# Nanobody mutations at the interface with UPF0237 protein UC3_00833

The target is the bacterial UPF0237 protein UC3_00833.

Target sequence: MRGILTVVGKDKVGIIAGVSQELAALNLNILDVSQTIMDNYFTMMMVLSLEKSTVSFEEIREKLNVLGQSLGVTIHIQNEEIFNTMHKL

Starting nanobody, numbered sequentially rather than by an antibody scheme: QLQLVESGGGLVQPGGSLRLSCAASGFTGRALFMAWVRQPHGKGLEYIATIWISDGSTYYSDSVKGRFTISRDNAKNTLYLQMNSLKPEDTAMYYCARLSGGYGRLHFYKGQGTQVTVSS

Predicted starting complex, target first:
């Protein structure tokens, strides 16, 4: 099972360190990383392996949401299968 | 060919309401999220409302939480922002934004914007 993690924020350096630290704590392996810039915001996407997770997907989602609040950015994770079956818009 | 077209901006008095629309056309890839961002004159962009397409989750900045509502109409490929209890501080150019993934690559799209001016 894979997850798509998205981060939107202004302070890239501290954000990446905090996110990577939390992913390691949750035993989530990073499979791919992409990023793009829109003016003064960056957006980062990670493809994660959830296979060896120590907690449920809903707990991962909540922990990452709380982390985003503490880092001053928006963090969202979604199931890759749901993303692959989404329609336009 | 790919377009995001905002409309619905204008001049409104403090305490008033506006509804912004964003028509999306030409997109064939999947969206991760759509958002409203704004840029006050002489300042940087501010993300104010985001909707995650897969599960409908929303995010609002503290500056608009409780006053603005993001929504979408899948049948019309249209994103909305309902703005209530408008304040002079909400004066800005408002842009619709879309984060798409396709062919393993991220693409971020932003429209041309619609001006909202809140003044007595």
């Amino acid at each position: 099972m894979r997850g798509i993690l998205t981060v939107v924020g202004k302070d890239k350096v501290g954000i990446i360190a905090g996110v990577s630290q939390e992913l390691a704590a949750l035993n989530l392996n990073i499979l791919d990383v992409s990023q793009t810039i829109m003016d003064n915001y960056f957006t980062m996407m990670m493809v994660l392996s959830l296979e060896k997770s120590t907690v449920s997907f809903e707990e991962i989602r909540e922990k990452l949401n709380v982390l985003g609040q503490s880092l001053g950015v928006t963090i969202h994770i979604q199931n890759e299968e749901i993303f692959n079956t989404m329609h336009k818009l | 060919q790919l377009q995001l077209v905002e409309s619905g901006g204008g001049l409104v008095q403090p305490g008033g309401s506006l509804r912004l629309s964003c028509a999306a056309s030409g997109f064939t890839g999947r969206a991760l999220f759509m958002a409203w961002v704004r840029q006050p004159h002489g300042k940087g962009l501010e993300y104010i409302a985001t909707i995650w397409i897969s599960d409908g989750s929303t995010y609002y900045s503290d500056s608009v939480k409780g006053r603005f509502t993001i929504s979408r109409d899948n049948a019309k490929n249209t994103l909305y922002l309902q703005m209530n209890s408008l304040k002079p501080e909400d004066t800005a150019m408002y842009y619709c934004a879309r984060l798409s993934g396709g062919y393993g690559r991220l693409h971020f799209y932003k429209g041309q914007g619609t001006q909202v001016t809140v003044s007595s």

All structures here are computer models, and the effects on binding are predicted from them, not measured.

## The nanobody's periphery

There is reason to expect that F27E with M34Y makes binding neither stronger nor weaker. Neither binder position has a steady contact with the target before or after, which may explain why a new charge and a larger ring are tolerated. The starting sequence remains the working design.

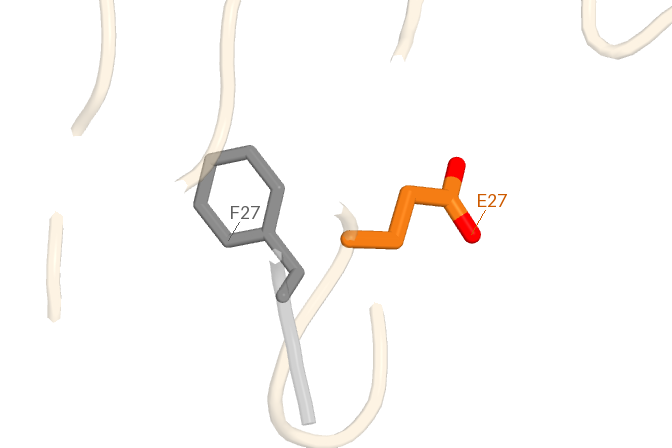
F27E, with the old side chain gray and the new one orange; target residues, blue in close-ups, are too distant to appear here. The close-ups each come from a single predicted structure, whose polar contacts are dashed; some don't hold up in repeat predictions, and the text doesn't count them.

Against the working design, R98W with F108M is predicted to leave binding about unchanged. Position 98 makes no steady contact as arginine or tryptophan. Met108 rests against target Met38 as Phe108 does, so one hydrophobic side chain apparently stands in for another. Neither mutation is kept.

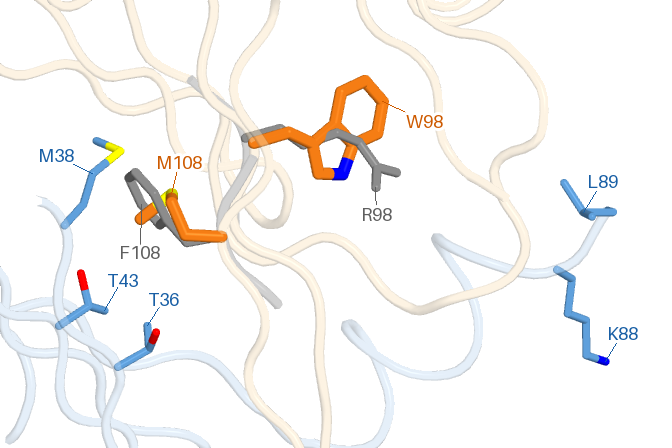
F108M and R98W, with target Thr36, Met38, Thr43, Lys88 and Leu89.

## The face of the target's sheet

After L32F and W52M, the binder is expected to hold the target more loosely. In the working design, Leu32 lies against target Met45 and Phe83, and Trp52 covers target Thr74 and His76. The mutant cannot be placed reliably, so crowding at 32 and loss of the flat ring at 52 are only possible causes. Both mutations are dropped.

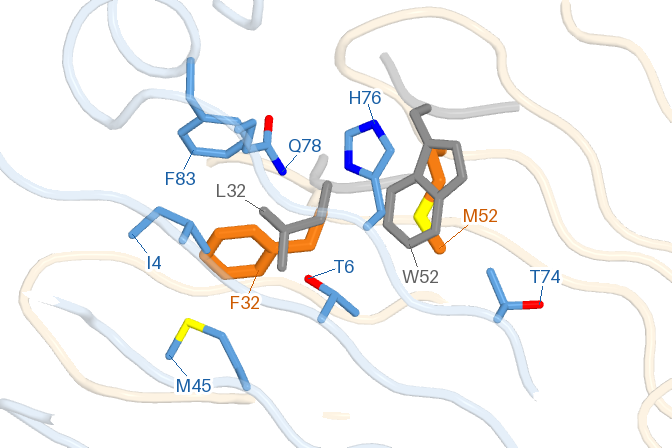
L32F and W52M, with target Met45, Thr74, His76 and Phe83.

The next mutant combines A31V and W52Q, and the predicted outcome is a decline. Binder Ala31 only grazes target Phe83, whereas glutamine at 52 replaces a broad aromatic surface with a flexible, polar one. That makes W52Q the likelier cause, though no dependable model of the mutant shows it. The pair is set aside.

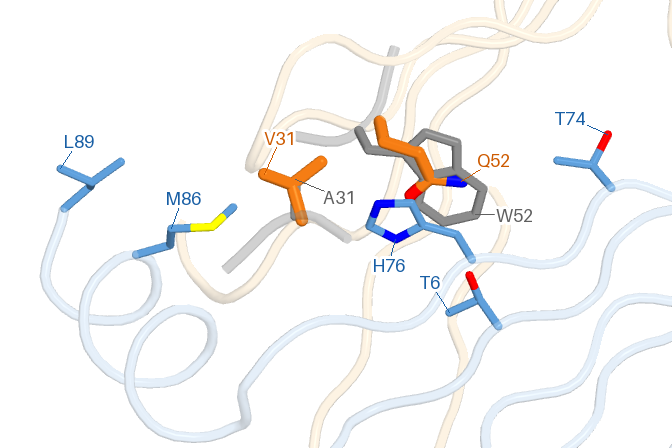
W52Q and A31V, with target Thr6, Thr74, His76, Met86 and Leu89.

For the S57G mutant, computed binding is on par with the working design. Binder Ser57 just reaches target Arg61 and His76, and glycine still brushes His76. The serine hydroxyl seems to contribute little, and the working design stays as it is.

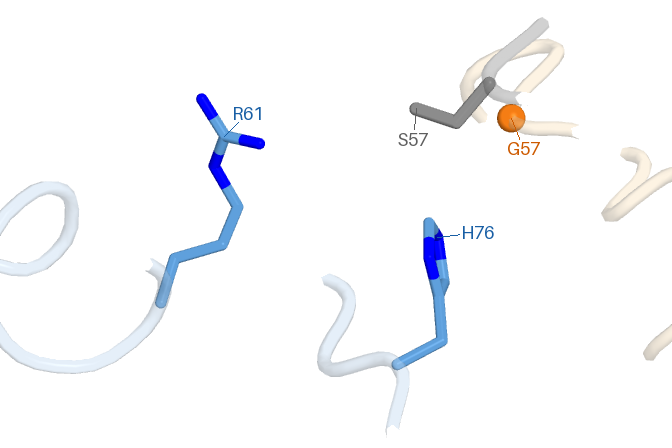
S57G, with target Arg61 and His76.

## The first binder loop and the target's C-terminal end

T28S with L32F is predicted to be detrimental to binding. Binder Thr28 has only a glancing contact with target Lys88, and the mutant has no trustworthy placement. Both mutants containing Phe32 fare worse, suggesting that the space beside target Met45 and Phe83 suits leucine better, although neither isolates that change. Neither mutation is retained.

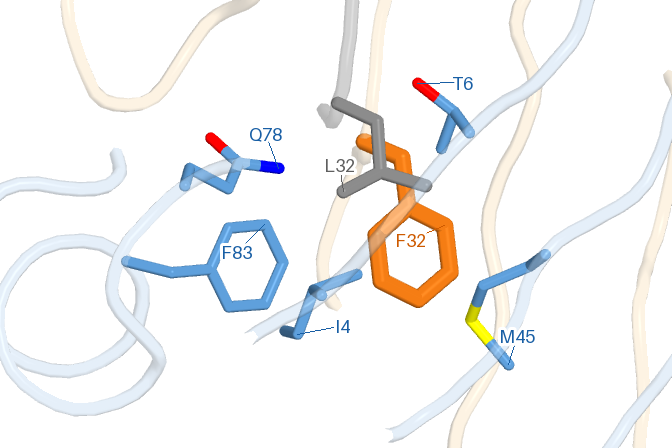
L32F, with target Ile4, Thr6, Met45, Gln78 and Phe83.

R30D can be expected to weaken binding. Binder Arg30 lies against target Met86, a contact its long side chain is well suited to make. Aspartate is shorter and oppositely charged, and either difference could matter, since the mutant's contacts are unresolved. Arg30 stays.

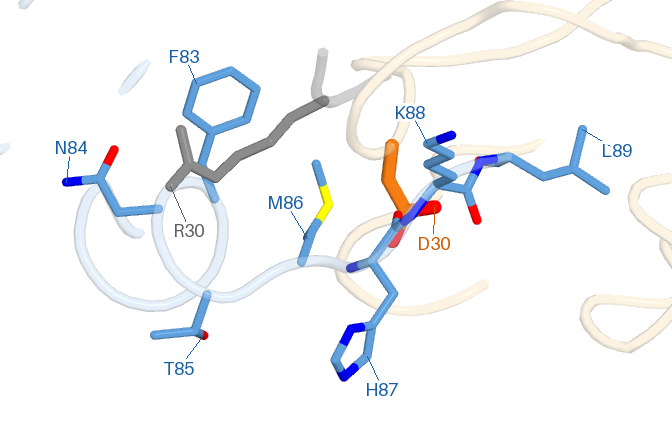
R30D overlaid on the earlier design's pose, with target residues Phe83 through Leu89.

Compared with the working design, T28S with A31L is predicted to give a poorer binder. The original residues only skim target Lys88 and Phe83, respectively, and the mutant's position is uncertain, so the contacts do not explain the decline. The pair is discarded.

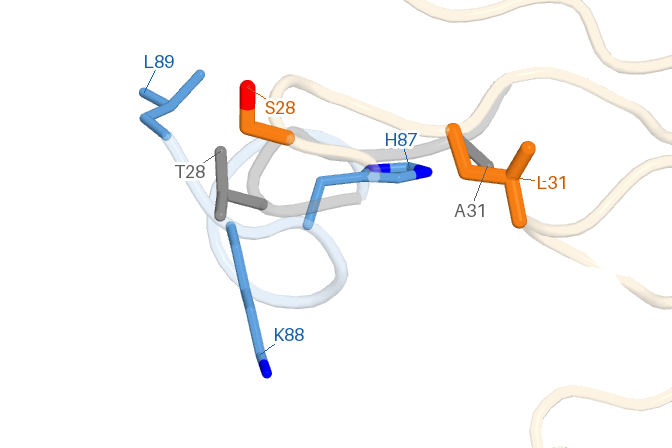
A31L and T28S, with target His87, Lys88 and Leu89.

With R30P and W52L, the binder's modelled grip is looser. The mutations remove the arginine beside target Met86 and the ring over target Thr74 and His76, and proline may also bend the loop differently. No reliable structure separates these effects, and the working design is unchanged.

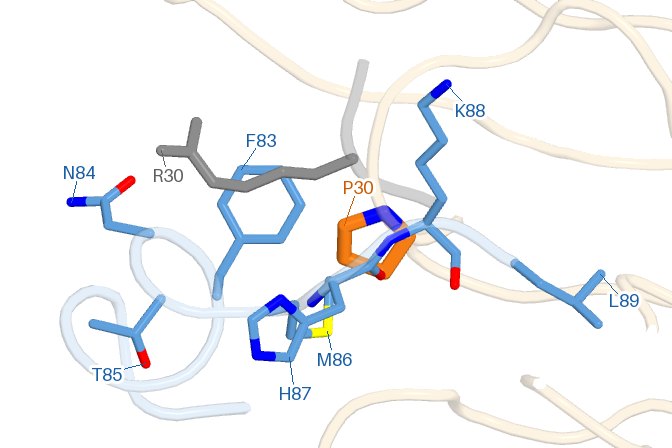
R30P overlaid on the earlier design's pose, with target residues Phe83 through Leu89.

A31V and S57G are made together, and the predicted result is an improvement. Val31 keeps the light touch on target Phe83 and adds one on Leu89, while Gly57 still skims target His76. Elsewhere, binder Arg30 gains a hydrogen bond to target Asn84, binder Ser54 meets target Ile82, and binder Tyr103 meets target Phen83's ring.

Because S57G alone is neutral, the gain plausibly comes from valine or from the combination, perhaps through a better seating of the loops. It also strengthens the case against W52Q in the earlier pairing with A31V. This mutant becomes the working design.

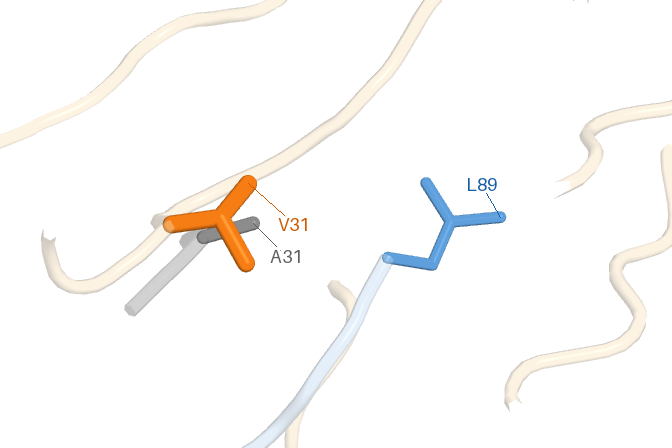
A31V, with target Leu89.

## The loops around target Phe83

For the mutant carrying I53K and S54M, predicted binding is far weaker. In the updated working design, Ile53 rests on target His87, while Ser54 hydrogen-bonds to target Gln78 and fits against Ile82 and His87. Lysine brings a charge to a packing position, and methionine replaces the small hydroxyl with bulk. Either could disrupt the fit, but the mutant cannot be positioned with confidence. Both are dropped.

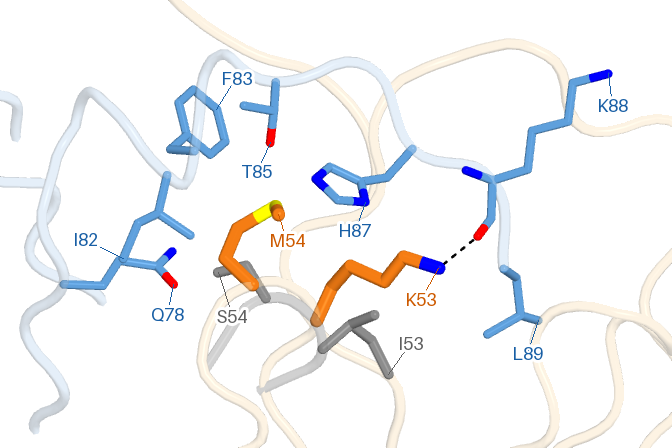
S54M and I53K, with target Gln78, Ile82, Phe83 and His87.

Applied to the working design, R30Y with R98K is predicted to be strongly detrimental. Binder Arg30 now lies along target Phe83 and Asn84 and hydrogen-bonds to the latter. Binder Arg98, initially without a steady partner, bonds to the backbone of target Leu89. Tyrosine and lysine both lack arginine's branched set of hydrogen-bond donors, a possible explanation that the poorly defined mutant complex cannot confirm. Both arginines stay.

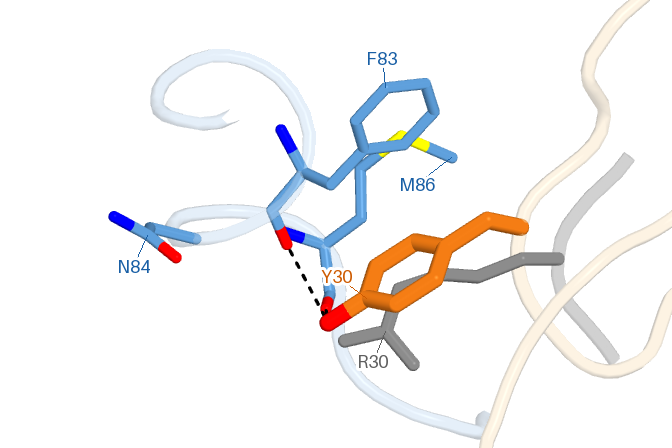
R30Y, with target Phe83, Asn84 and Met86.

There is reason to expect that G101L with G102S strengthens binding. Binder Gly101 scarcely reaches target Phe83, but Leu101 packs against both Phe83 and Met45, joining binder Leu32 on that hydrophobic patch. Position 102 gives up a faint contact with target Met45.

Binder Ile53 and Asn77 also gain contacts with target Leu89, while binder Tyr103 loses its contacts with target Val47, Glu80 and Phe83. Covering the patch with leucine is a plausible source of the gain, though the two mutations are not tested separately. Both enter the working design.

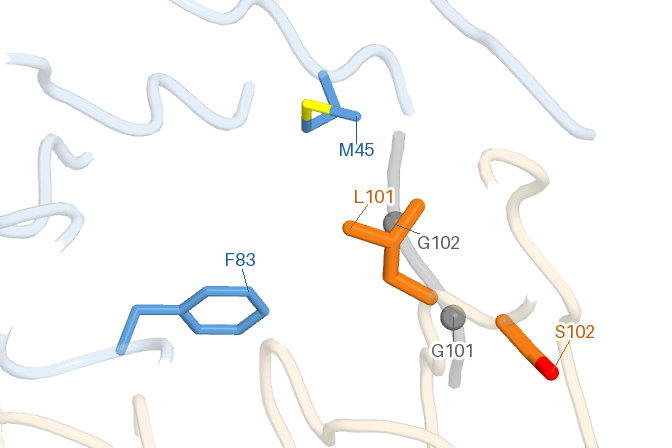
G101L and G102S, with target Met45 and Phe83.

Against this working design, R30Q with F33M is predicted to leave a much poorer binder. Binder Arg30 contacts target Phe83 and Asn84 and bonds to the Asn84 backbone, while binder Phe33 spans target Thr6, Val8 and Thr43. Glutamine has less reach and no charge, and methionine has no flat face to lay on the sheet. With no reliable mutant structure, either loss could be responsible. The pair is not kept.

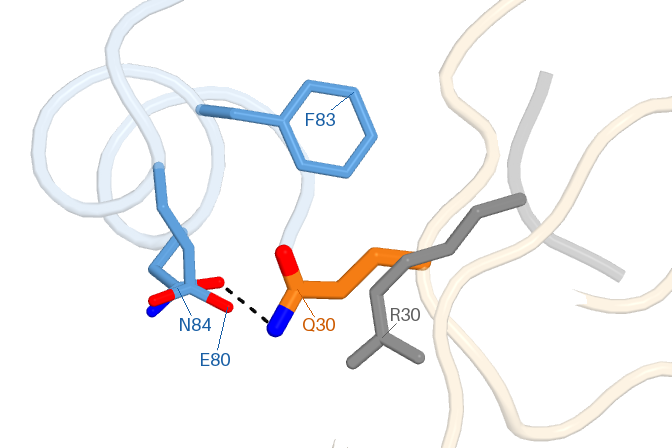
R30Q, with target Glu80, Phe83 and Asn84.

After R30D alone, now in the current working design, the binder is expected to hold on far more loosely. Its placement is again uncertain. Aspartate cannot donate arginine's hydrogen bond to the backbone of target Asn84 and offers less surface to Phe83, which may explain the large penalty. Arg30 is retained.

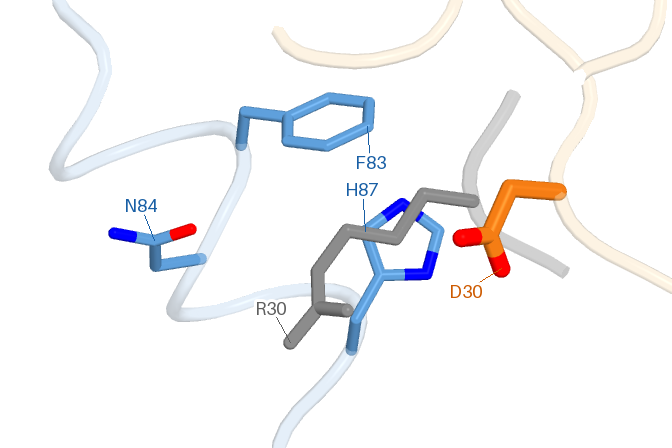
R30D, with target Phe83, Asn84 and His87.

## The target's His76 strand and last helix

The single mutation W52F is made, and the computed outcome is an improvement. Phe52 keeps tryptophan's contacts with target Thr74, His76 and Gln78 and adds Thr6. Binder Tyr59 also gains a hydrogen bond to target His76. The smaller ring appears to fit the sheet better while preserving the aromatic face that methionine, glutamine and leucine lack. W52F joins the working design.

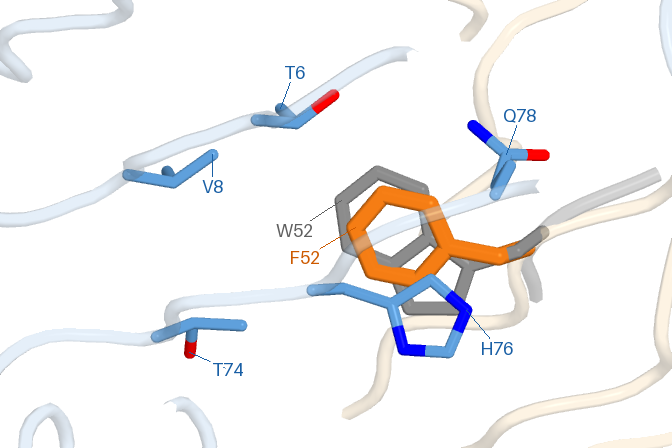
W52F, with target Thr6, Val8, Thr74, His76 and Gln78.

The R30I mutant's predicted binding is far weaker than the working design's. Here binder Arg30 lies against target Phe83 and Asn84 without a steady hydrogen bond, and the isoleucine mutant yields no convincing complex. Hydrophobic surface alone therefore seems insufficient, and arginine's length, flexibility or charge may be what counts. The mutation is dropped.

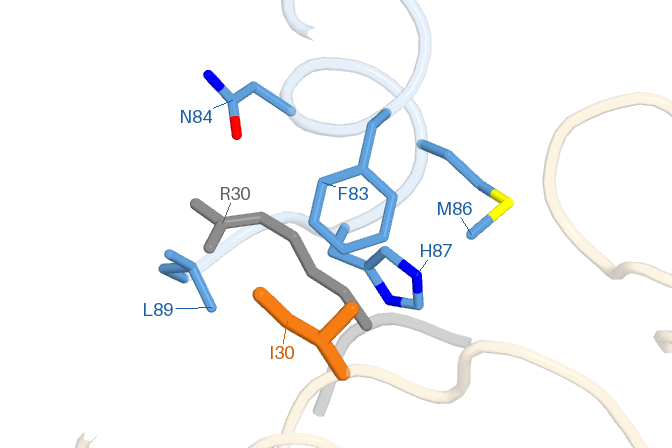
R30I, with target Phe83, Asn84, Met86, His87 and Leu89.

Together, V31F and F52T are predicted to be highly detrimental to binding. Binder Val31 only brushes target Phe83 and Lys88, and a large ring might crowd the tail. Threonine is probably too small to replace Phe52 across target Thr6, Thr74, His76 and Gln78. The mutant's own contacts are uncertain, and neither mutation is carried forward.

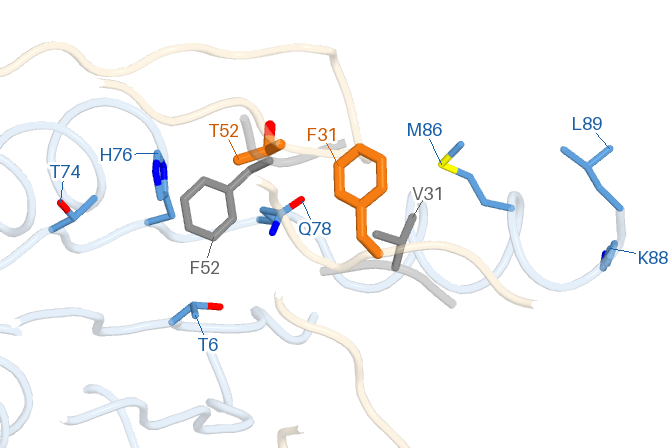
F52T and V31F, with target Thr6, Thr74, His76, Gln78 and Lys88.

## The whole interface

The best design carries A31V, W52F, S57G, G101L and G102S. It is predicted to bind far better than the starting nanobody, with moderate confidence in the modelled interface.

Final sequence: QLQLVESGGGLVQPGGSLRLSCAASGFTGRVLFMAWVRQPHGKGLEYIATIFISDGGTYYSDSVKGRFTISRDNAKNTLYLQMNSLKPEDTAMYYCARLSLSYGRLHFYKGQGTQVTVSS

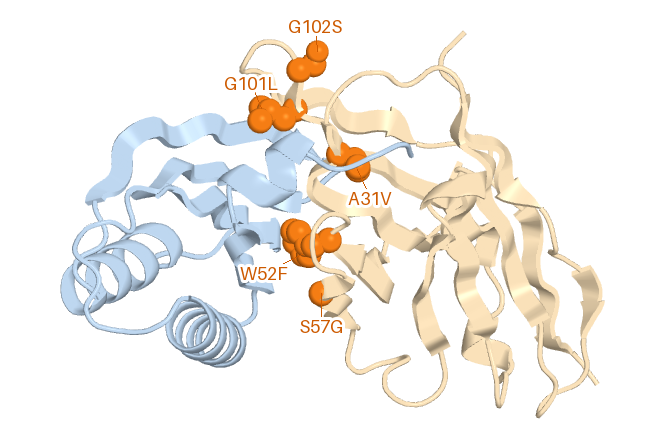
The final complex, with the target pale blue, the binder pale orange and side chains that differ from the start as orange spheres.

The predictions favor a binder that covers the target's sheet with aromatic and aliphatic side chains while engaging its C-terminal end. Binder position 30 has the clearest preference: arginine, beside target Phe83 and Asn84. Position 52 favors an aromatic ring over target Thr74 and His76, with phenylalanine ahead of tryptophan.

With less certainty, because the evidence comes from paired mutations, the models favor leucines at 32 and 101 against target Met45 and Phe83, and phenylalanine at 33 over target Thr6 and Val8. They also favor a modest valine at 31, isoleucine at 53 against the tail, and serine at 54 bonding to target Gln78. Binder Asp55 and Lys110 form modelled salt bridges with target Arg61 and Asp39, respectively, though no mutant tests them.

The predictions argue most directly against aspartate or isoleucine at 30. Every pair that otherwise replaces Arg30, removes the ring at 52, enlarges Leu32 or puts something bigger than valine at 31 is also predicted to weaken binding.